Designing a minibinder for a lipocalin-family domain from Oppiella nova

Target, a lipocalin/cytosolic fatty-acid binding domain-containing protein: MDQFIGKFVQTSSNNMEGYLTAFGQADKIPIYNSKPRVLEVSKLGAVYTNKMFTNGCSSVNEFELDKEFDATLPDGTPCRAVMTLDGNRLVERRTRRGIIEIENIREFVGNELRMTITIGSVISGMTFARQ

Starting binder, 94 residues: MSELLKDIEDDIRLAKSVEKLLRKALRSFRQRNVSLFLELTDDGLVRVYIGRPIPLGDAKKILKKAGILEYDVLVRKDPETGREYPVPIIKRRN

This is the structural model for those sequences.
Amino acid sequence: MDQFIGKFVQTSSNNMEGYLTAFGQADKIPIYNSKPRVLEVSKLGAVYTNKMFTNGCSSVNEFELDKEFDATLPDGTPCRAVMTLDGNRLVERRTRRGIIEIENIREFVGNELRMTITIGSVISGMTFARQ
Amino acid sequence: MSELLKDIEDDIRLAKSVEKLLRKALRSFRQRNVSLFLELTDDGLVRVYIGRPIPLGDAKKILKKAGILEYDVLVRKDPETGREYPVPIIKRRN
């Protein structure tokens, strides 16, 4: 888990338009995808704080590994989430009564942090460089 | 790299400031491990989406504790449970 702690700046993206469209946020594409996202992950005791800064919006999650927490979907709708460490992969799953589900897998490929995001058949992703 | 950070630095600073106030207030009402999603609108407003259903009255107490006295609230309801999700709409700090 320690490798995922730090500050990261987005270096590339793939199909983040599909990610936003899947949650009715297509009108936000020109704003949210116009600048690199910034990811900050910190730890205090057993609690992690994950902050994602996007042009025009931001999200802040507080969680312990393997414990469900209250989160939001990209359109602001409340959901439940869990963060699990599976070997070298940090797996995030967001659920809401089986209607919508996001899986976001973070892993390092060399020094590059990769996120692969799955929403049903929609696959999107981002890469980040550690600061 | 530092130039990329400068491109969004003012928005990050604003988001951190608002989140800090809301987080402190949430914790004082024993609302821990609650996700926050902040939408920074072009007209200088911040829409606050809280990742937990919180009754409107409790949301108002939290905003008051955070020192946020001028706001509007959009109230969304879960159609299946009827639970309220207030979405505060606040001004950026003066």
């Amino acid at each position: 888990m320690d490798q995922f702690i730090g500050k990261f700046v987005q270096t590339s993206s793939n199909n983040m338009e599909g990610y936003l469209t899947a949650f009715g946020q297509a009108d936000k594409i020109p704003i949210y995808n116009s600048k690199p996202r910034v990811l900050e992950v910190s730890k205090l005791g057993a609690v992690y704080t994950n902050k994602m800064f996007t042009n025009g919006c931001s999200s802040v999650n507080e969680f312990e590994l393997d414990k469900e927490f209250d989160a939001t979907l990209p359109d602001g709708t409340p959901c439940r989430a869990v963060m699990t460490l599976d070997g070298n992969r940090l797996v995030e799953r967001r659920t809401r009564r089986g209607i919508i589900e996001i899986e976001n897998i973070r892993e390092f490929v060399g020094n590059e942090l990769r996120m692969t995001i799955t929403i049903g058949s929609v696959i999107s992703g981002m890469t980040f460089a550690r600061q | 790299m530092s130039e990329l950070l400068k491109d969004i630095e003012d928005d990050i600073r604003l988001a951190k400031s608002v989140e800090k106030l809301l987080r402190k207030a949430l914790r004082s009402f024993r609302q821990r491990n609650v996700s926050l999603f902040l939408e920074l609108t072009d007209d200088g407003l911040v829409r606050v989406y809280i990742g937990r259903p919180i009754p409107l009255g409790d949301a108002k107490k939290i905003l008051k504790k955070a020192g946020i006295l001028e706001y509007d609230v959009l109230v969304r309801k879960d159609p299946e449970t009827g639970r309220e999700y207030p979405v505060p709409i606040i001004k950026r700090r003066n």

The site consists largely of target strands and nearby loops. The binder's first strand pairs with the backbone of target Gly56, Ser58 and Val60, its first helix lies across target Val38 and Phe53, and its later strands and loops reach target Gly76, Pro78, Arg96 and Arg97.

All structures and outcomes here are computed predictions, with nothing measured in a laboratory. Each design makes replacements in the parent sequence, meaning the best binder so far, and is compared with it.

Is the E39N design predicted to be better, worse or a tie?

Result: Worse, so the parent sequence stands. In the binder's first strand, Glu39 forms a salt bridge with target Lys28. Asn39 instead hydrogen-bonds to target Tyr32, while binder Arg76 gains a bond to the backbone of target Gly76. These bonds apparently do not repay the lost charge pair.

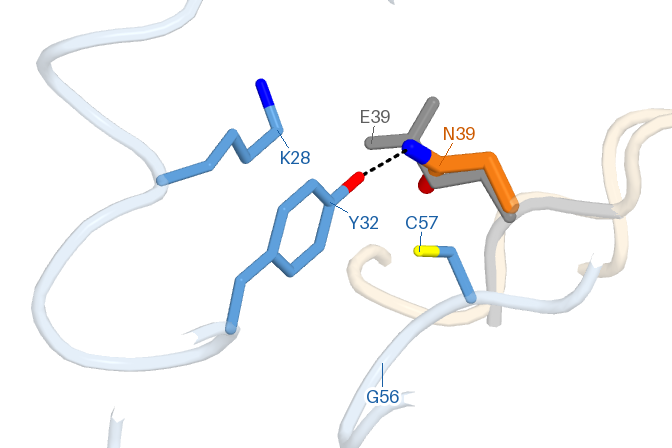
E39N is shown with the old side chain in gray, the new one in orange, and target residues including Lys28 and Tyr32 in blue. Throughout, dashed lines are the polar contacts of just the one model drawn; only those that persist from model to model count as bonds in the text.

Does F37L tend to improve or spoil predicted binding?

Result: It seems to do neither, and is not kept. Phe37, in the binder's first strand, rests against target Cys57, Ser58, Ser59 and Thr72. Leucine retains Cys57 and Ser59, and binder Glu39 and Glu80 gain hydrogen bonds. A smaller nonpolar side chain appears adequate here.

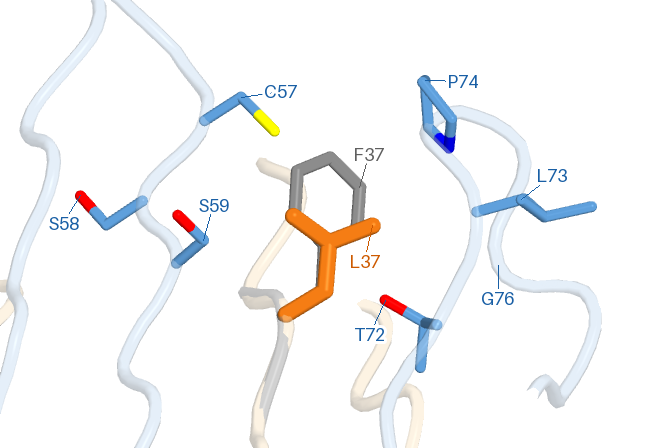
F37L is shown with target Cys57, Ser58, Ser59 and Thr72.

In which direction, if any, does L4I/N33H/F37N move modelled binding?

Result: Sharply downward, and the design is dropped. In the binder's loops, Ile4 still touches target Pro36, and His33 keeps target Glu62 while adding Val47. Asn37 exchanges the ring's broad packing for hydrogen bonds to target Ser59 and Thr72. Losing nonpolar cover there is a plausible cause, but the replacements are not separated.

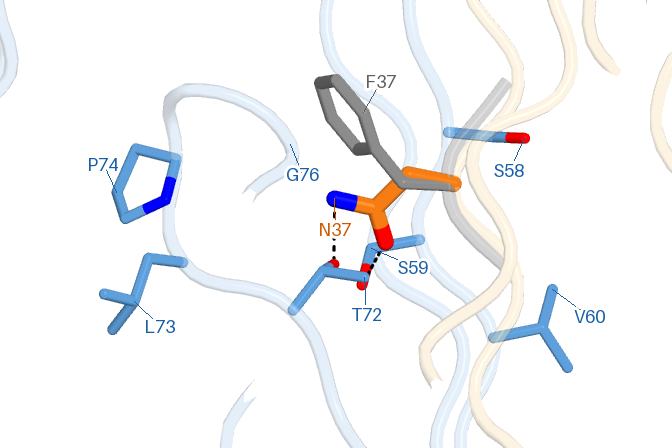
F37N is shown with target Ser58, Ser59 and Thr72.

Is the L38W design likely to gain or lose affinity?

Result: Likely neither; predicted affinity holds, and Leu38 stays. This binder strand position bonds to target Ser58 through the backbone with either side chain. Tryptophan adds packing against target Ser58 and Val60, but binder Leu5 and Ile12 lose target Val9 and Val38, respectively, which may cancel the gain.

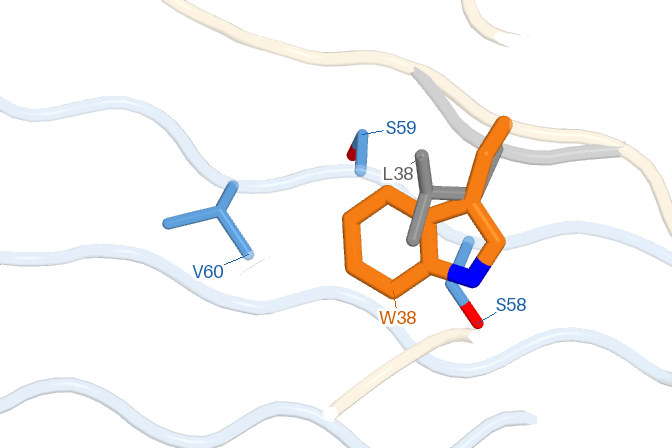
L38W is shown with target Ser58, Ser59 and Val60.

Is the S35G design expected to be a stronger binder?

Result: Yes, stronger, and it becomes the parent sequence. Ser35, in the loop before the binder's first strand, contacts target Asn61 and Ala71 and hydrogen-bonds to target Asp70. Glycine keeps only the backbone bond to Asp70. Elsewhere, binder Arg23 gains a bond to the backbone of target Val60, while binder Glu19 loses its salt bridge to target Lys51. The contacts alone do not explain the gain; glycine's backbone freedom may let the loop settle with less strain.

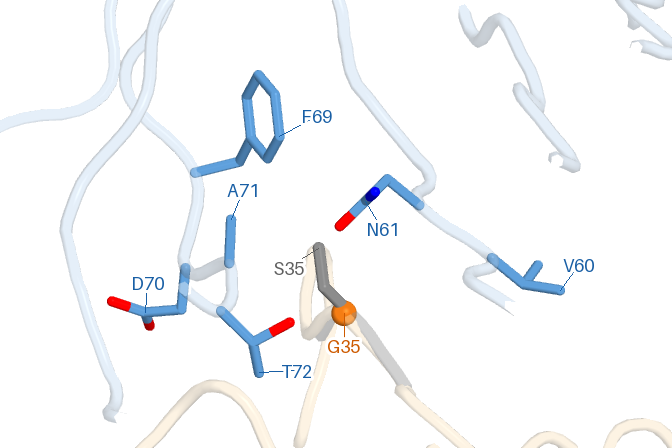
S35G is shown with target Asn61, Asp70 and Ala71.

Is the I50D design predicted to bind worse than the parent sequence?

Result: Yes, far worse, and it is discarded. Ile50, in the binder's second strand, only grazes target Thr72 and Pro78. With aspartate, the binder cannot be placed reliably, so there are no new contacts to read. A charge at this nonpolar position may disturb the binder's own fold.

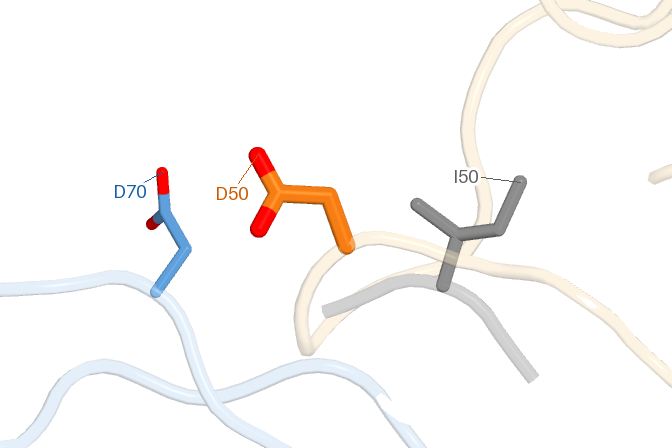
I50D is laid onto the parent sequence's pose, with target Asp70 drawn.

Does K16N/L36M/Y85E come out better, worse or tied in the prediction?

Result: Worse, and none of it is kept. In the binder's first helix, Asn16 still touches target Phe53 but lacks lysine's salt bridge to target Glu40. Binder Met36 preserves the strand pairing with target Val60, and Glu85, in the fourth strand, meets target Pro78 as tyrosine does. The lost bridge or an acid beside a nonpolar proline could be responsible.

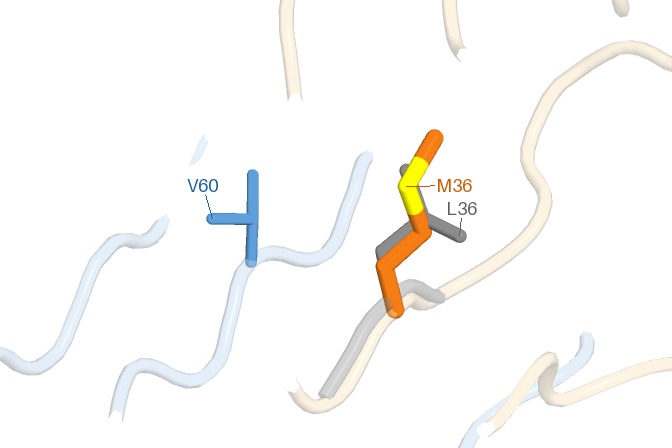
L36M is shown with target Val60.

Would E19D/L36A/E80A tend to improve or spoil computed binding?

Result: It spoils it badly, so the parent sequence stands. In the binder's helix, Asp19 exchanges glutamate's contact with target Val60 for a salt bridge to target Lys51. Binder Ala36 loses the backbone bond to target Val60. In a binder loop, Ala80 gives up a salt bridge to target Arg96 and a hydrogen bond to Arg97. Weakened strand pairing and a loosened loop may both contribute.

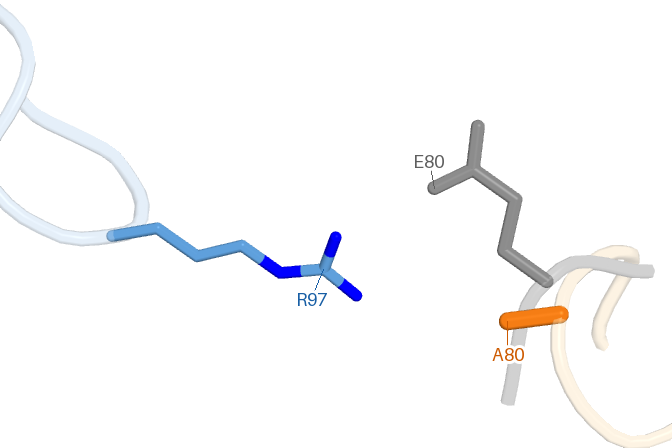
E80A is shown with target Arg97, the old binder laid onto the new pose.

Which way, if at all, does Y49K shift predicted binding?

Result: Downward, and Tyr49 stays. This tyrosine, in the binder's second strand, lies against target Gly76. Lysine keeps that contact and bonds to the backbone of target Asp75. However, binder Phe37 exchanges target Ser58 and Ser59 for Pro74 and Gly76, and binder Glu39 loses its bridge to target Lys28. A flat ring probably suits the exposed backbone of a glycine better than a flexible, charged chain does.

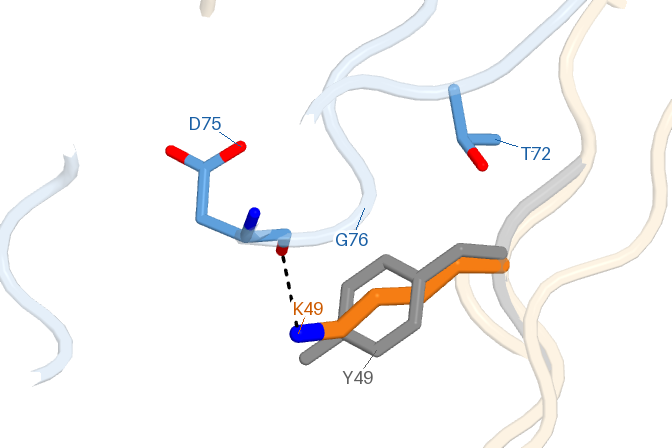
Y49K is shown with target Thr72, Asp75 and Gly76.

Should L4V/Y49H/Y85L be expected to gain or lose affinity?

Result: Neither; modelled affinity holds, and the parent sequence is unchanged. Binder Val4, His49 and Leu85 touch target Pro36, Gly76 and Pro78, respectively, just as the old residues do. Keeping a ring at position 49 and nonpolar surface at the others seems sufficient, at least in combination.

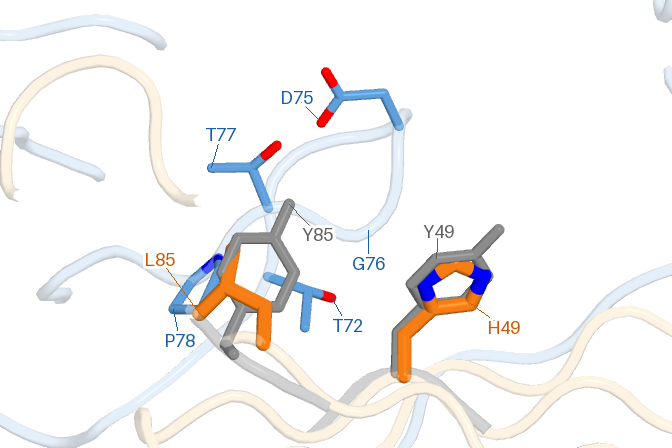
Y49H and Y85L are shown with target Gly76, Thr77 and Pro78.

Does Y49R give a stronger binder in the prediction?

Result: No, a much weaker one, and it is dropped. Arginine still reaches target Gly76, but binder Arg23 and Arg76 lose their bonds to the backbones of target Val60 and Asp75, and binder Phe37 loses target Ser58. As with lysine, a long positive side chain seems to unsettle other contacts.

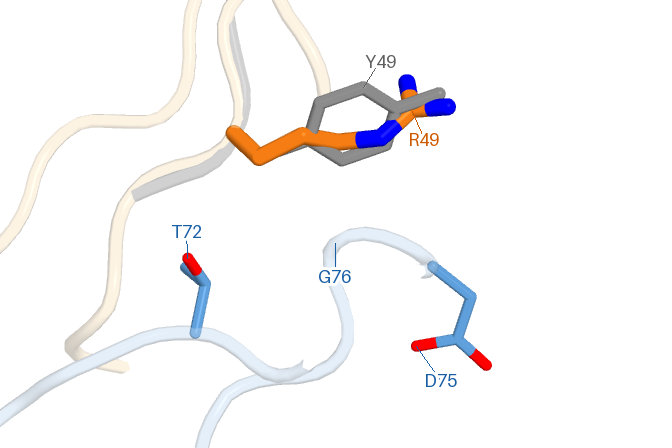
Y49R is shown with target Thr72, Asp75 and Gly76.

Is the A15V design modelled as a worse binder than the parent sequence?

Result: No, it is about equivalent, and Ala15 stays. From the binder's helix, valine keeps alanine's contact with target Phe53 and adds target Ser58, which binder Phe37 loses. The extra bulk appears merely to redistribute the packing.

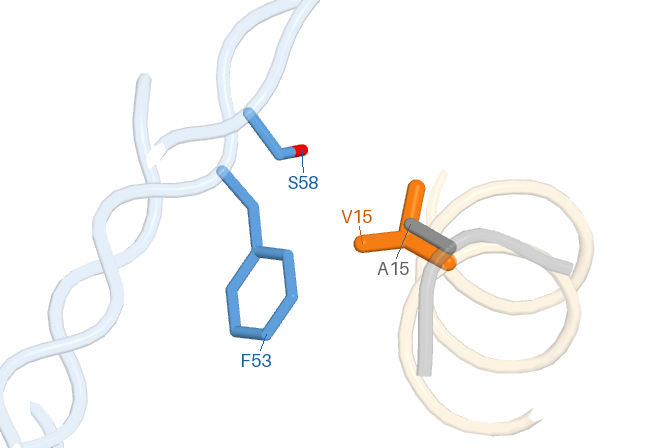
A15V is shown with target Phe53 and Ser58.

Which label fits the prediction for M1V: better, worse or tie?

Result: Tie, and it is not kept. Neither methionine nor valine at the binder's amino terminus makes lasting contact with the target, which probably explains the indifference.

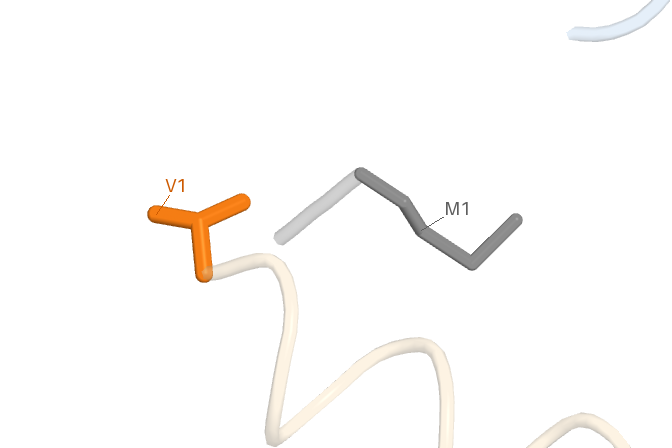
M1V is shown with the old binder laid onto the new pose and no target residue close enough to draw.

Does L4I alone tend to help or harm predicted binding?

Result: It seems to do neither, and Leu4 stays. Both of these similarly sized nonpolar residues touch target Pro36. This suggests that the loss with L4I/N33H/F37N comes from its other replacements, although the parent sequence now differs.

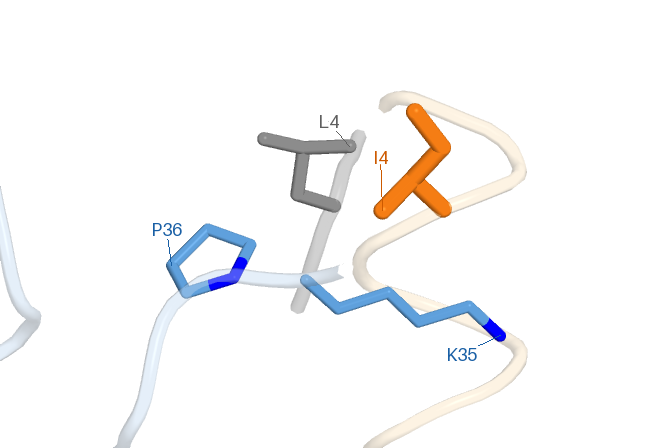
L4I is shown with target Lys35 and Pro36.

In which direction, if any, does L5D/I8F/P53I move computed binding?

Result: Upward, and this design becomes the parent sequence. In the binder's opening loop, Asp5 exchanges leucine's contact with target Val9 for a salt bridge to target Lys35. In the helix, Ile8 touches only that lysine, whereas Phe8 also reaches target Phe53, Thr54 and Asn55. In a later loop, Ile53 sits against target Pro78, which binder Pro53 only brushes. Charge pairing, aromatic packing and added nonpolar contact could each help, and none can be credited alone.

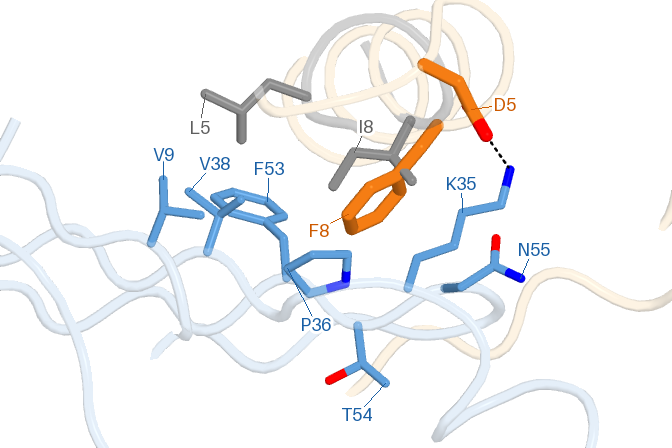
I8F and L5D are shown with target Val9, Lys35, Phe53, Thr54 and Asn55.

Is D7E/R27I/D78Q likely to gain or lose affinity?

Result: Likely neither; predicted affinity holds, and the design is not adopted. In the binder's helix, Asp7 skims target Lys35 and Arg27 pairs with target Glu62, while Asp78 in its third strand pairs with target Arg96. None of the new residues holds a contact. These bridges may be dispensable because binder Arg23 and Glu80 engage the same target charges.

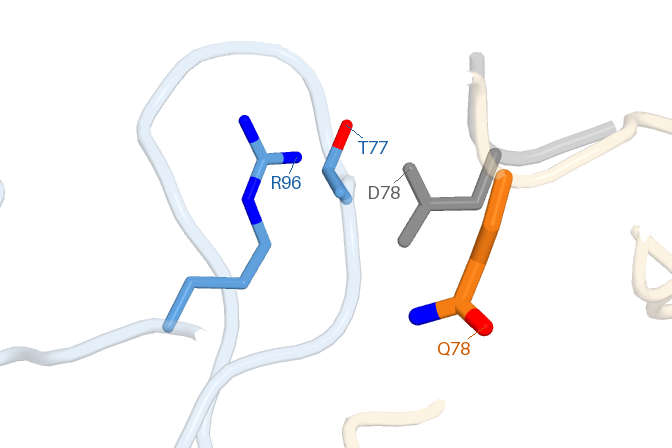
D78Q is shown with target Thr77 and Arg96.

Is the L36I design predicted to bind more strongly?

Result: No, it binds about as well in the model, and Leu36 stays. Isoleucine preserves the backbone bond to target Val60, consistent with how readily this residue fits into strands.

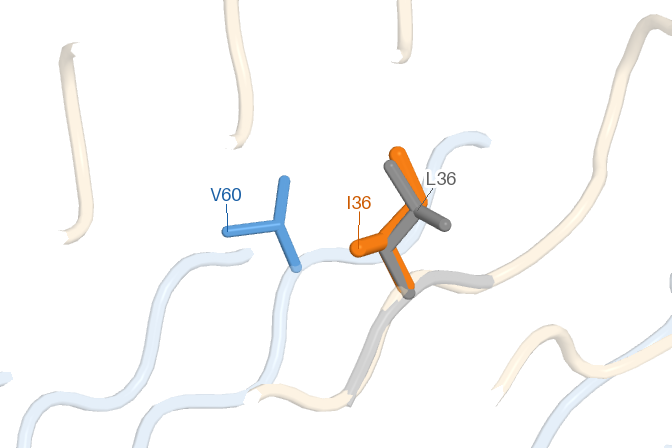
L36I is shown with target Val60.

The best design overall carries L5D/I8F/S35G/P53I. It is predicted to bind far better than the starting binder, and its interface is modelled with confidence.

Final sequence: MSELDKDFEDDIRLAKSVEKLLRKALRSFRQRNVGLFLELTDDGLVRVYIGRIIPLGDAKKILKKAGILEYDVLVRKDPETGREYPVPIIKRRN

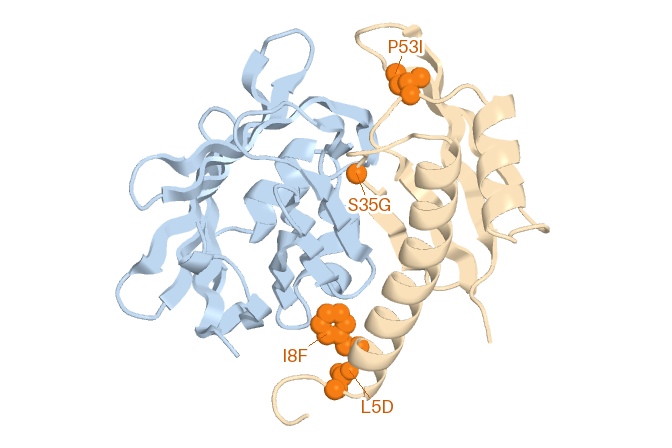
The whole final complex is shown with the target in pale blue, the binder in pale orange, and side chains that differ from the start as orange spheres.

The predictions favor a binder whose positions 36, 38 and 40 pair with the target's backbone at Val60, Ser58 and Gly56, with glycine just before them at 35. Leucine or isoleucine serves at binder position 36, phenylalanine or leucine at 37, and leucine or tryptophan at 38. Glutamate is preferred to asparagine at 39, opposite target Lys28.

They also favor a helix that covers target Val38 and Phe53 with nonpolar residues at binder positions 8, 12 and 15. Binder Asp5, Phe8 and Ile53 help as a set, placing an acid by target Lys35, a ring by target Phe53 and a nonpolar chain by target Pro78. Binder position 49 does best with a ring against target Gly76.

The predictions argue against lysine or arginine at binder position 49 and aspartate at 50. With less certainty, because the replacements come in groups, they also discourage alanine at 36, asparagine at 37, glutamate at 85, and removing the salt bridges made by binder Lys16 and Glu80.